Side-chain swaps in an antibody Fv against the quinol monooxygenase YgiN

The target was the quinol monooxygenase YgiN from Actinomycetes, possibly a single domain of the protein.

Target sequence: MTVDRGQWTLLEAQPGKGDVLAEFLRECHGLAASETGTVAWLALRLSETTFGLLATFQGEPARRVHLAGAIPAGIAHAAGELLAGEPDSRPVDILGAT

Starting Fv (heavy chain H: and light chain L:, each numbered sequentially): VH: DVQLQESGPGLVKPSQSLSLTCSVTGYSITGGYFWNWIRQFPGNKLEWMGYIIFNGFTYYNPSLKNRVSITRDTSKNQFFLKLNSVTAEDTARYYCTRIDGDSSYWGQGTLVTVSA VL: DIVMTQSQKFMSTSVGDRVSITCKASQNSDSVVAWYQQKPGQSPKLLIYSDTLRATGVPDRFTGSGSGTDFTLTINNMKSEDLADYFCQQKNNKQITFGAGTKLELK

All structures and effects on binding described here were computed, and none has been tested by experiment.

1. The first candidate carried L:Asn92Tyr, in CDR-L3, and the reading was a probable large loss in affinity. The original asparagine only grazed target Ala68. With tyrosine, the complex could not be modeled reliably, so there were no trustworthy new contacts to compare. A large ring may have been hard to accommodate in this loop, but that remained a guess. The starting design stayed as the baseline.

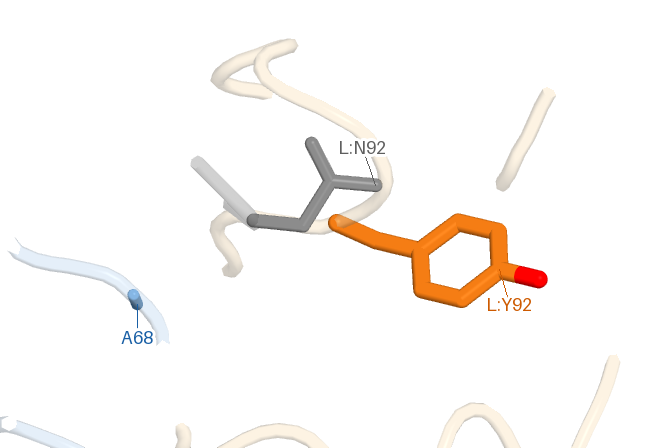
L:Asn92Tyr near target Ala68, with the old side chain in gray, the new one in orange and target residues in blue. The close-ups each come from a single predicted structure, whose polar contacts are dashed; the description keeps to bonds found in a majority of the models.

2. Next came H:Tyr33Phe, in CDR-H1, and the predicted call was no real change in binding. The tyrosine had rested against target Ser34 and formed a hydrogen bond to its backbone. Phenylalanine, which is the same ring without the hydroxyl, kept the contact and gave up the bond. This suggested that the bond was worth little, as is common when water can serve equally well as a partner. The swap was not kept.

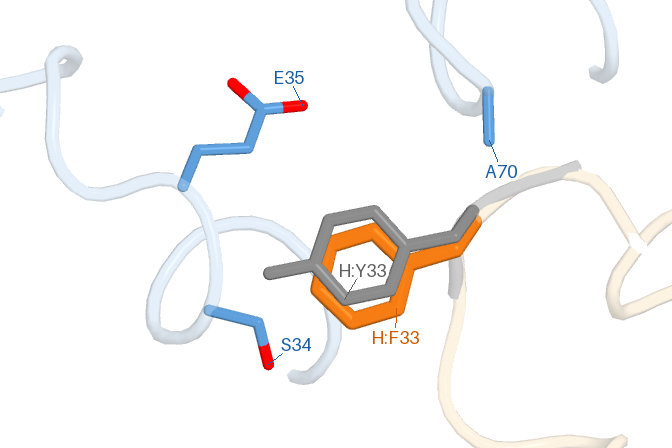
H:Tyr33Phe with target Ser34, Glu35 and Ala70.

3. The H:Tyr33Gly variant was predicted to bind the target better. Removing the side chain ended both the hydrogen bond and the packing at target Ser34, leaving only a faint contact with target Ala70. Meanwhile H:Phe54, in CDR-H2, picked up a contact with target Cys28. One interpretation is that the ring at H:33 had been in the way, and that without it the neighboring loop settled more snugly against the target. This candidate became the baseline.

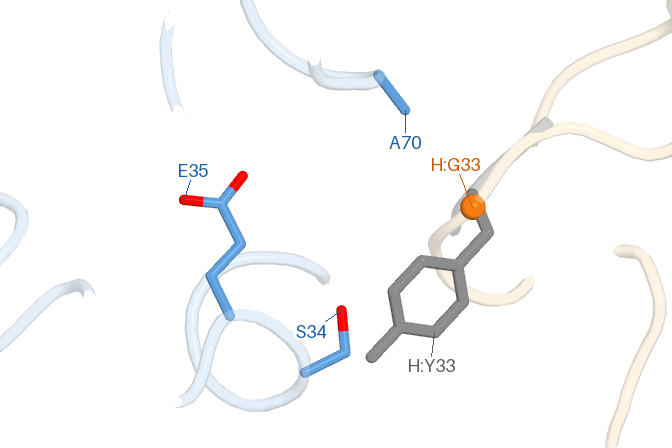
H:Tyr33Gly with target Ser34, Glu35 and Ala70.

4. Computationally, the binder carrying H:Asp102Pro, in CDR-H3, bound comparably to the baseline. The aspartate had been hydrogen-bonded to target Thr36, whereas proline merely brushed that residue. Proline has no polar side chain and restricts the backbone, yet the loop apparently tolerated it. The bond to target Thr36 therefore looked dispensable, though proline offered no advantage, and the aspartate stayed.

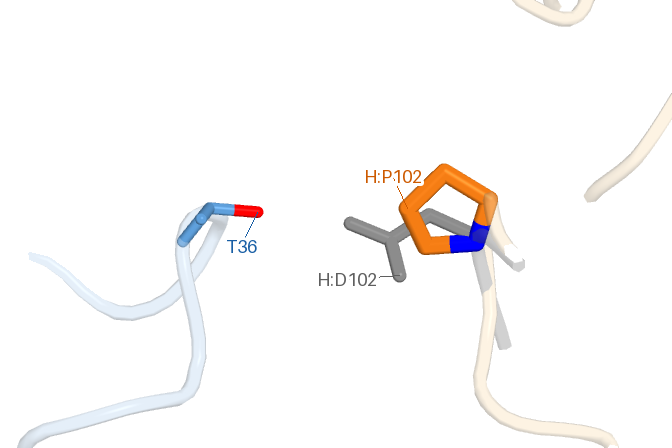
H:Asp102Pro with target Thr36.

5. Introducing H:Gly33Gln lowered predicted binding. Where glycine had scarcely reached target Ala70, glutamine lay against it and made a hydrogen bond to its backbone. At the same time, H:Phe54 lost its contact with target Gly74. The longer side chain may have gained its own contacts at the expense of a more valuable neighbor, which would agree with the earlier benefit of removing bulk here. A new hydrogen bond has to be weighed against whatever it displaces. Glycine was retained.

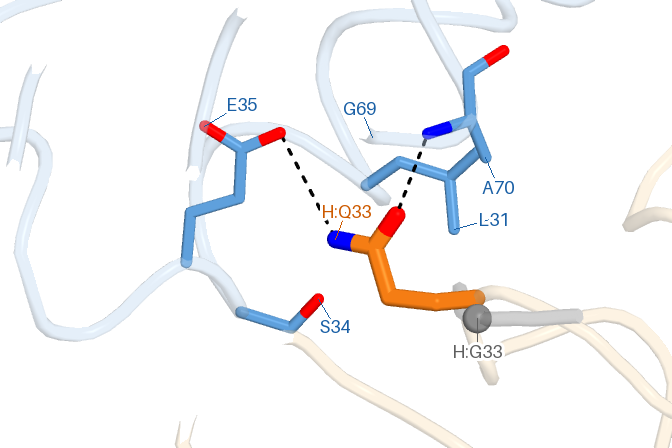
H:Gly33Gln with target Leu31, Ser34, Glu35, Gly69 and Ala70.

6. For L:Val32Ile, in CDR-L1, the reading was probably no real difference in affinity. Valine sat against target Arg64. Isoleucine, which is also branched and nonpolar but has an extra carbon, kept that contact and reached target Val65 and Ala68 on the same helix. The position evidently had room for a slightly larger group, but the wider contact brought no clear return. The baseline kept its valine.

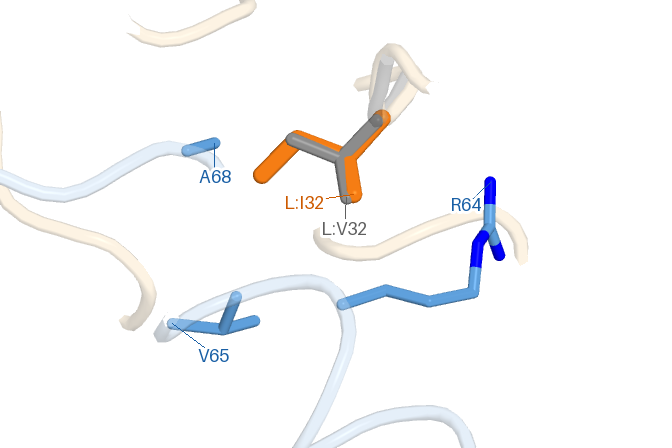
L:Val32Ile with target Arg64, Val65 and Ala68.

7. The next swap was H:Phe57Leu, in CDR-H2, and the predicted call was reduced binding. The phenylalanine ring had stretched along a target helix, covering Gly74, His77 and Ala78. Leucine held on to target His77 alone. Both side chains are hydrophobic, so shape and reach were the likely difference: a broad, flat ring can lie over the shallow surface that glycine and alanine leave on a helix, while a shorter, branched chain covers less of it. The swap was dropped.

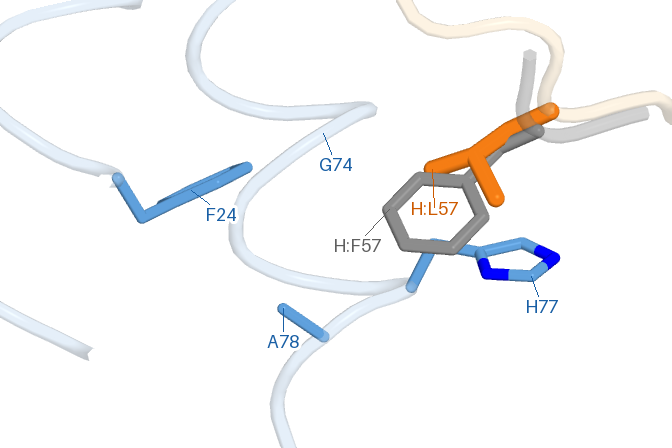
H:Phe57Leu with target Phe24, Gly74, His77 and Ala78.

8. The L:Asn92Tyr variant, this time built on the H:Gly33 baseline, was predicted to bind the target far worse. The asparagine's light touch on target Ala68 was gone, and the tyrosine found no lasting contact of its own. Its neighbor L:Asn93 also came away from target Ala68 and Ala73. The ring seemed to disturb how CDR-L3 met the target, which offered a possible explanation for the first candidate too. A residue that makes little contact may still help position the one beside it. The asparagine stayed.

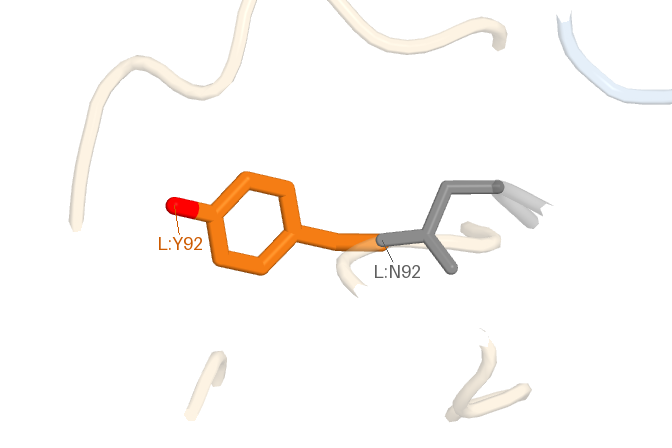
L:Asn92Tyr, with the old binder overlaid on the new pose and no target residue near enough to draw.

9. Computationally, the binder carrying H:Gly33Ser bound favorably compared with the baseline. Glycine had been in marginal contact with target Ala70, and serine had no consistent contact with the target, but the surrounding interface shifted. H:Asn55 gained a hydrogen bond to target Glu27, and H:Asp102 traded its bond to target Thr36 for contact with target Val65. H:Phe57 left target Ala78, and the framework residue L:Tyr49 left target Val65. These mixed changes did not clearly explain the gain. Serine may have steadied the loop relative to flexible glycine while staying small enough to avoid crowding. This candidate became the baseline.

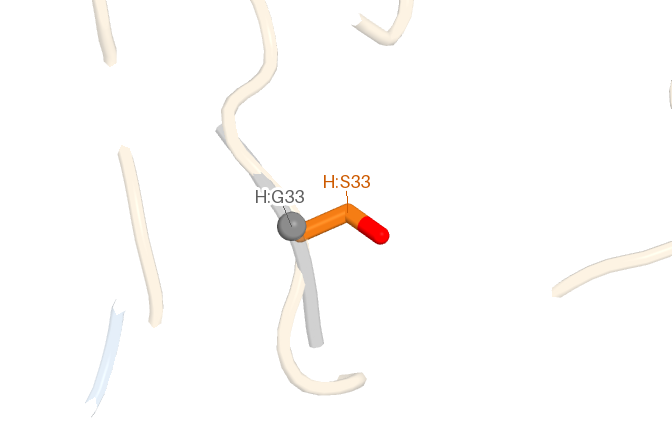
H:Gly33Ser, with no target residue close enough to be shown.

10. Introducing L:Val32Asp sharply lowered predicted binding. The valine's nonpolar contact with target Arg64 gave way to a salt bridge, and L:Tyr49 regained target Val65. However, the heavy chain lost the hydrogen bonds from H:Tyr51 to target His77 and from H:Asn55 to target Glu27, along with the contact between H:Phe57 and target Phe24. In the starting design, L:Asp51 was already paired with target Arg64, so a second carboxylate may have paid the cost of shedding water for little benefit and nudged the whole Fv out of place. Since valine and isoleucine were both tolerated, the site appeared to prefer a nonpolar group. The baseline was unchanged.

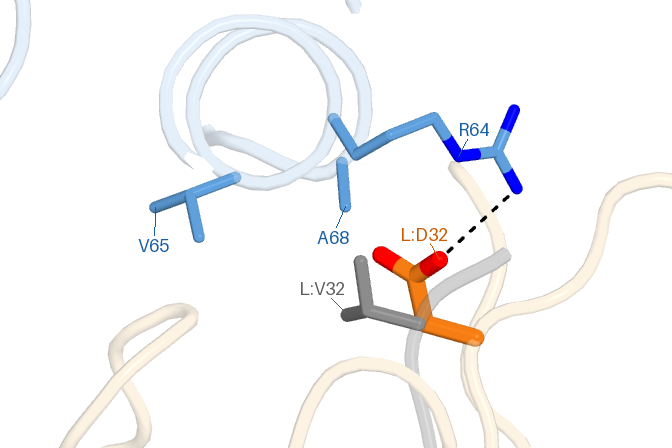
L:Val32Asp with target Arg64, Val65 and Ala68.

11. For L:Asn93Tyr, in CDR-L3, the reading was a probable loss in affinity. Asparagine touched target Ala68, Pro72 and Ala73, and tyrosine kept all of these while extending to target Ala76. Just along the same helix, though, H:Tyr51 lost its hydrogen bond to target His77, and H:Phe57 lost target Gly74 as well as Phe24. The larger side chain plausibly pushed the helix away from CDR-H2, so that a local gain in contact cost more elsewhere. The swap was not carried forward.

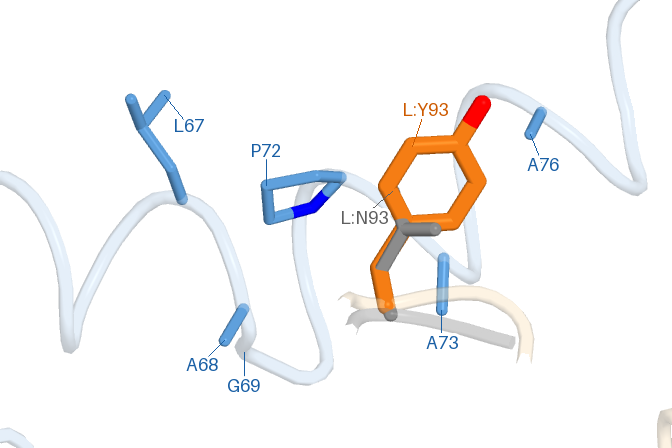
L:Asn93Tyr with target Ala68, Pro72, Ala73 and Ala76 among the residues drawn.

12. Then came H:Phe57Tyr, and the predicted call was essentially unchanged binding. In this baseline the phenylalanine lay against target Phe24, Gly74 and His77, and tyrosine met the same residues. The added hydroxyl seemed neither to find a partner on the target nor to get in the way. Taken with the leucine result, this pointed to the aromatic ring as the useful feature at H:57. Phenylalanine remained in the baseline.

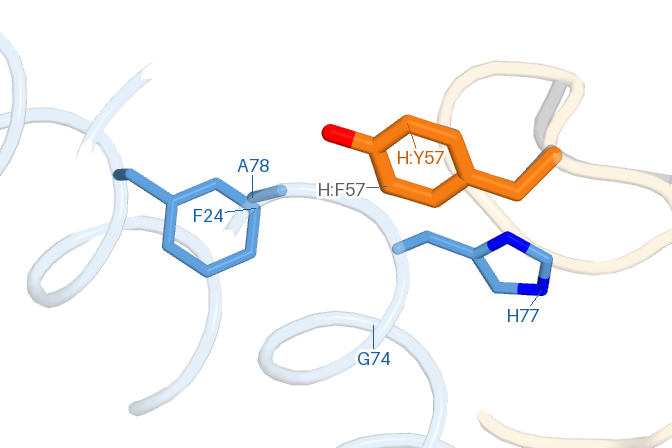
H:Phe57Tyr with target Phe24, Gly74, His77 and Ala78.

13. The H:Phe54Tyr variant was predicted to bind the target worse. This CDR-H2 phenylalanine nestled between target helices, touching Phe24, Glu27, Leu31, Ala70 and Gly74, whereas tyrosine kept only target Leu31 and Ala70. H:Asn55 also lost its hydrogen bond to target Glu27, and H:Phe57 shifted from target Phe24 toward Ala78. The hydroxyl that had been harmless at H:57 probably did not fit this tighter, largely nonpolar pocket and forced the ring partway out. The swap was set aside.

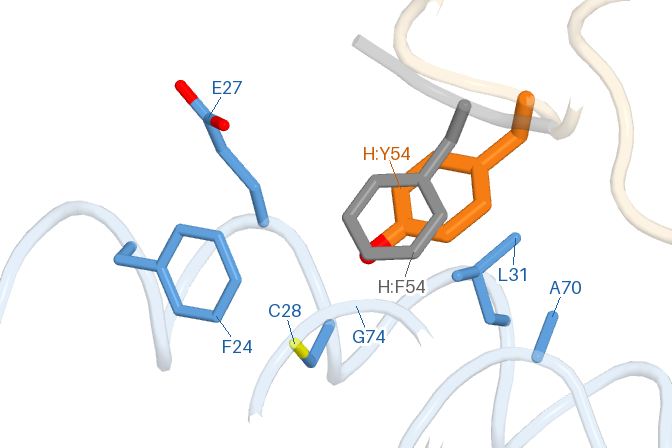
H:Phe54Tyr with target Phe24, Glu27, Cys28, Leu31, Ala70 and Gly74.

14. Computationally, the binder carrying H:Asn55Gln, also in CDR-H2, bound more favorably than the baseline. Asparagine had offered just a hydrogen bond to target Glu27. Glutamine preserved that bond and also lay against target Glu27 and Phe24. Its extra methylene probably let the same amide group reach its partner while the side chain covered more surface. Unlike several earlier swaps that added contacts, this one showed no accompanying losses elsewhere. It was kept in the new baseline.

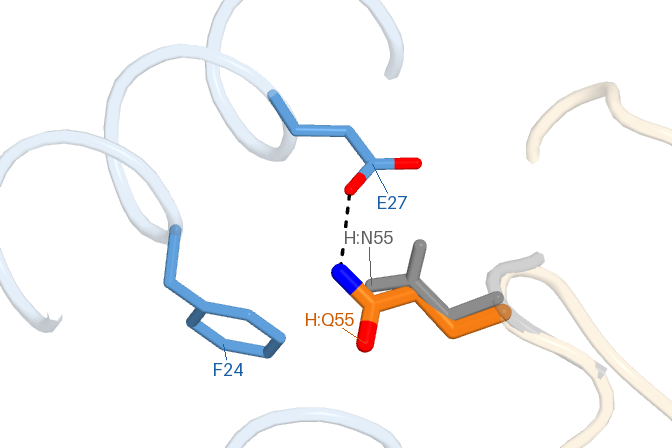
H:Asn55Gln with target Phe24 and Glu27.

15. Introducing H:Phe54Asp greatly lowered predicted binding. The ring had been surrounded by target Phe24, Glu27, Cys28, Leu31, Ala70 and Gly74, and of these the aspartate touched only Leu31. Next door, H:Gln55 lost both its hydrogen bond and its packing with target Glu27. A short, charged side chain would leave the nonpolar pocket mostly empty and could repel that glutamate. As with tyrosine, disturbing H:54 also cost its neighbor, suggesting that the phenylalanine anchored this part of the loop. The baseline stood.

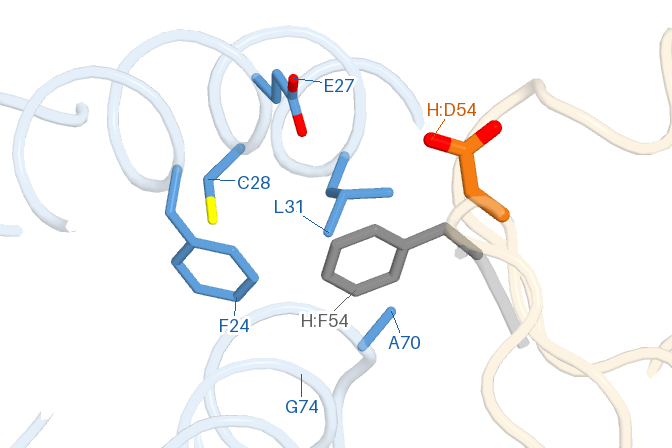
H:Phe54Asp with target Phe24, Glu27, Cys28, Leu31, Ala70 and Gly74.

The best design overall was candidate 14, which differed from the start by H:Tyr33Ser, reached by way of glycine, and H:Asn55Gln. It was predicted to bind far better than the starting Fv, and its interface was modeled with confidence.

Final sequence: VH: DVQLQESGPGLVKPSQSLSLTCSVTGYSITGGSFWNWIRQFPGNKLEWMGYIIFQGFTYYNPSLKNRVSITRDTSKNQFFLKLNSVTAEDTARYYCTRIDGDSSYWGQGTLVTVSA VL: DIVMTQSQKFMSTSVGDRVSITCKASQNSDSVVAWYQQKPGQSPKLLIYSDTLRATGVPDRFTGSGSGTDFTLTINNMKSEDLADYFCQQKNNKQITFGAGTKLELK

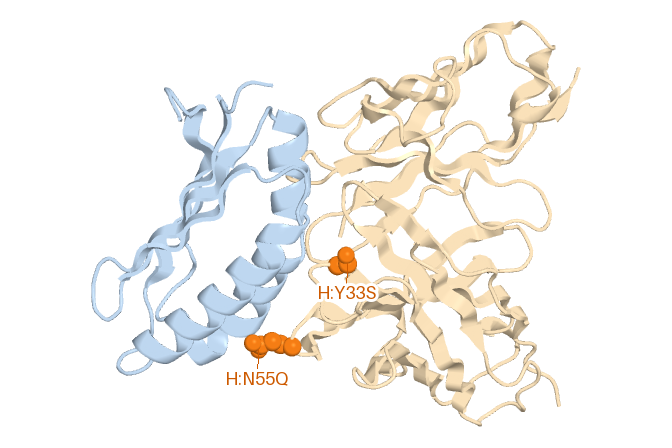
The whole final complex, with the target in pale blue, the binder in pale orange and the side chains that differ from the start as orange spheres.

For this mostly helical site, the predictions favored an interface built around CDR-H2. H:54 was best as phenylalanine, filling the pocket formed by target Phe24, Glu27, Cys28, Leu31, Ala70 and Gly74. H:57 called for an aromatic ring, either phenylalanine or tyrosine, against target Phe24, Gly74 and His77. Between them, glutamine at H:55 supplied an amide with enough length to bond to target Glu27 and also touch Phe24. At H:33 a small residue was preferred, with serine the best of those tried. On the light chain, the models favored a branched nonpolar residue at L:32 beside target Arg64, and compact asparagines over tyrosines at L:92 and L:93.

Other contacts supported the final model, although no swap tested them. H:Phe34 and H:Ile53 lay against target Ala73, H:Tyr51 bonded to target His77, and L:Asp51 formed a salt bridge with target Arg64. L:Ser31, L:Ser50 and L:Lys91 added hydrogen bonds to target Arg64, Pro61 and Ala68, respectively.

The predictions argued against bulk at H:33, L:92 and L:93, a hydroxyl or negative charge at H:54, leucine at H:57, and a carboxylate at L:32. The hydrogen bonds to target Ser34 and Thr36 appeared expendable. Above all, the models disfavored new contacts that came at the cost of CDR-H2's fit against the target helices.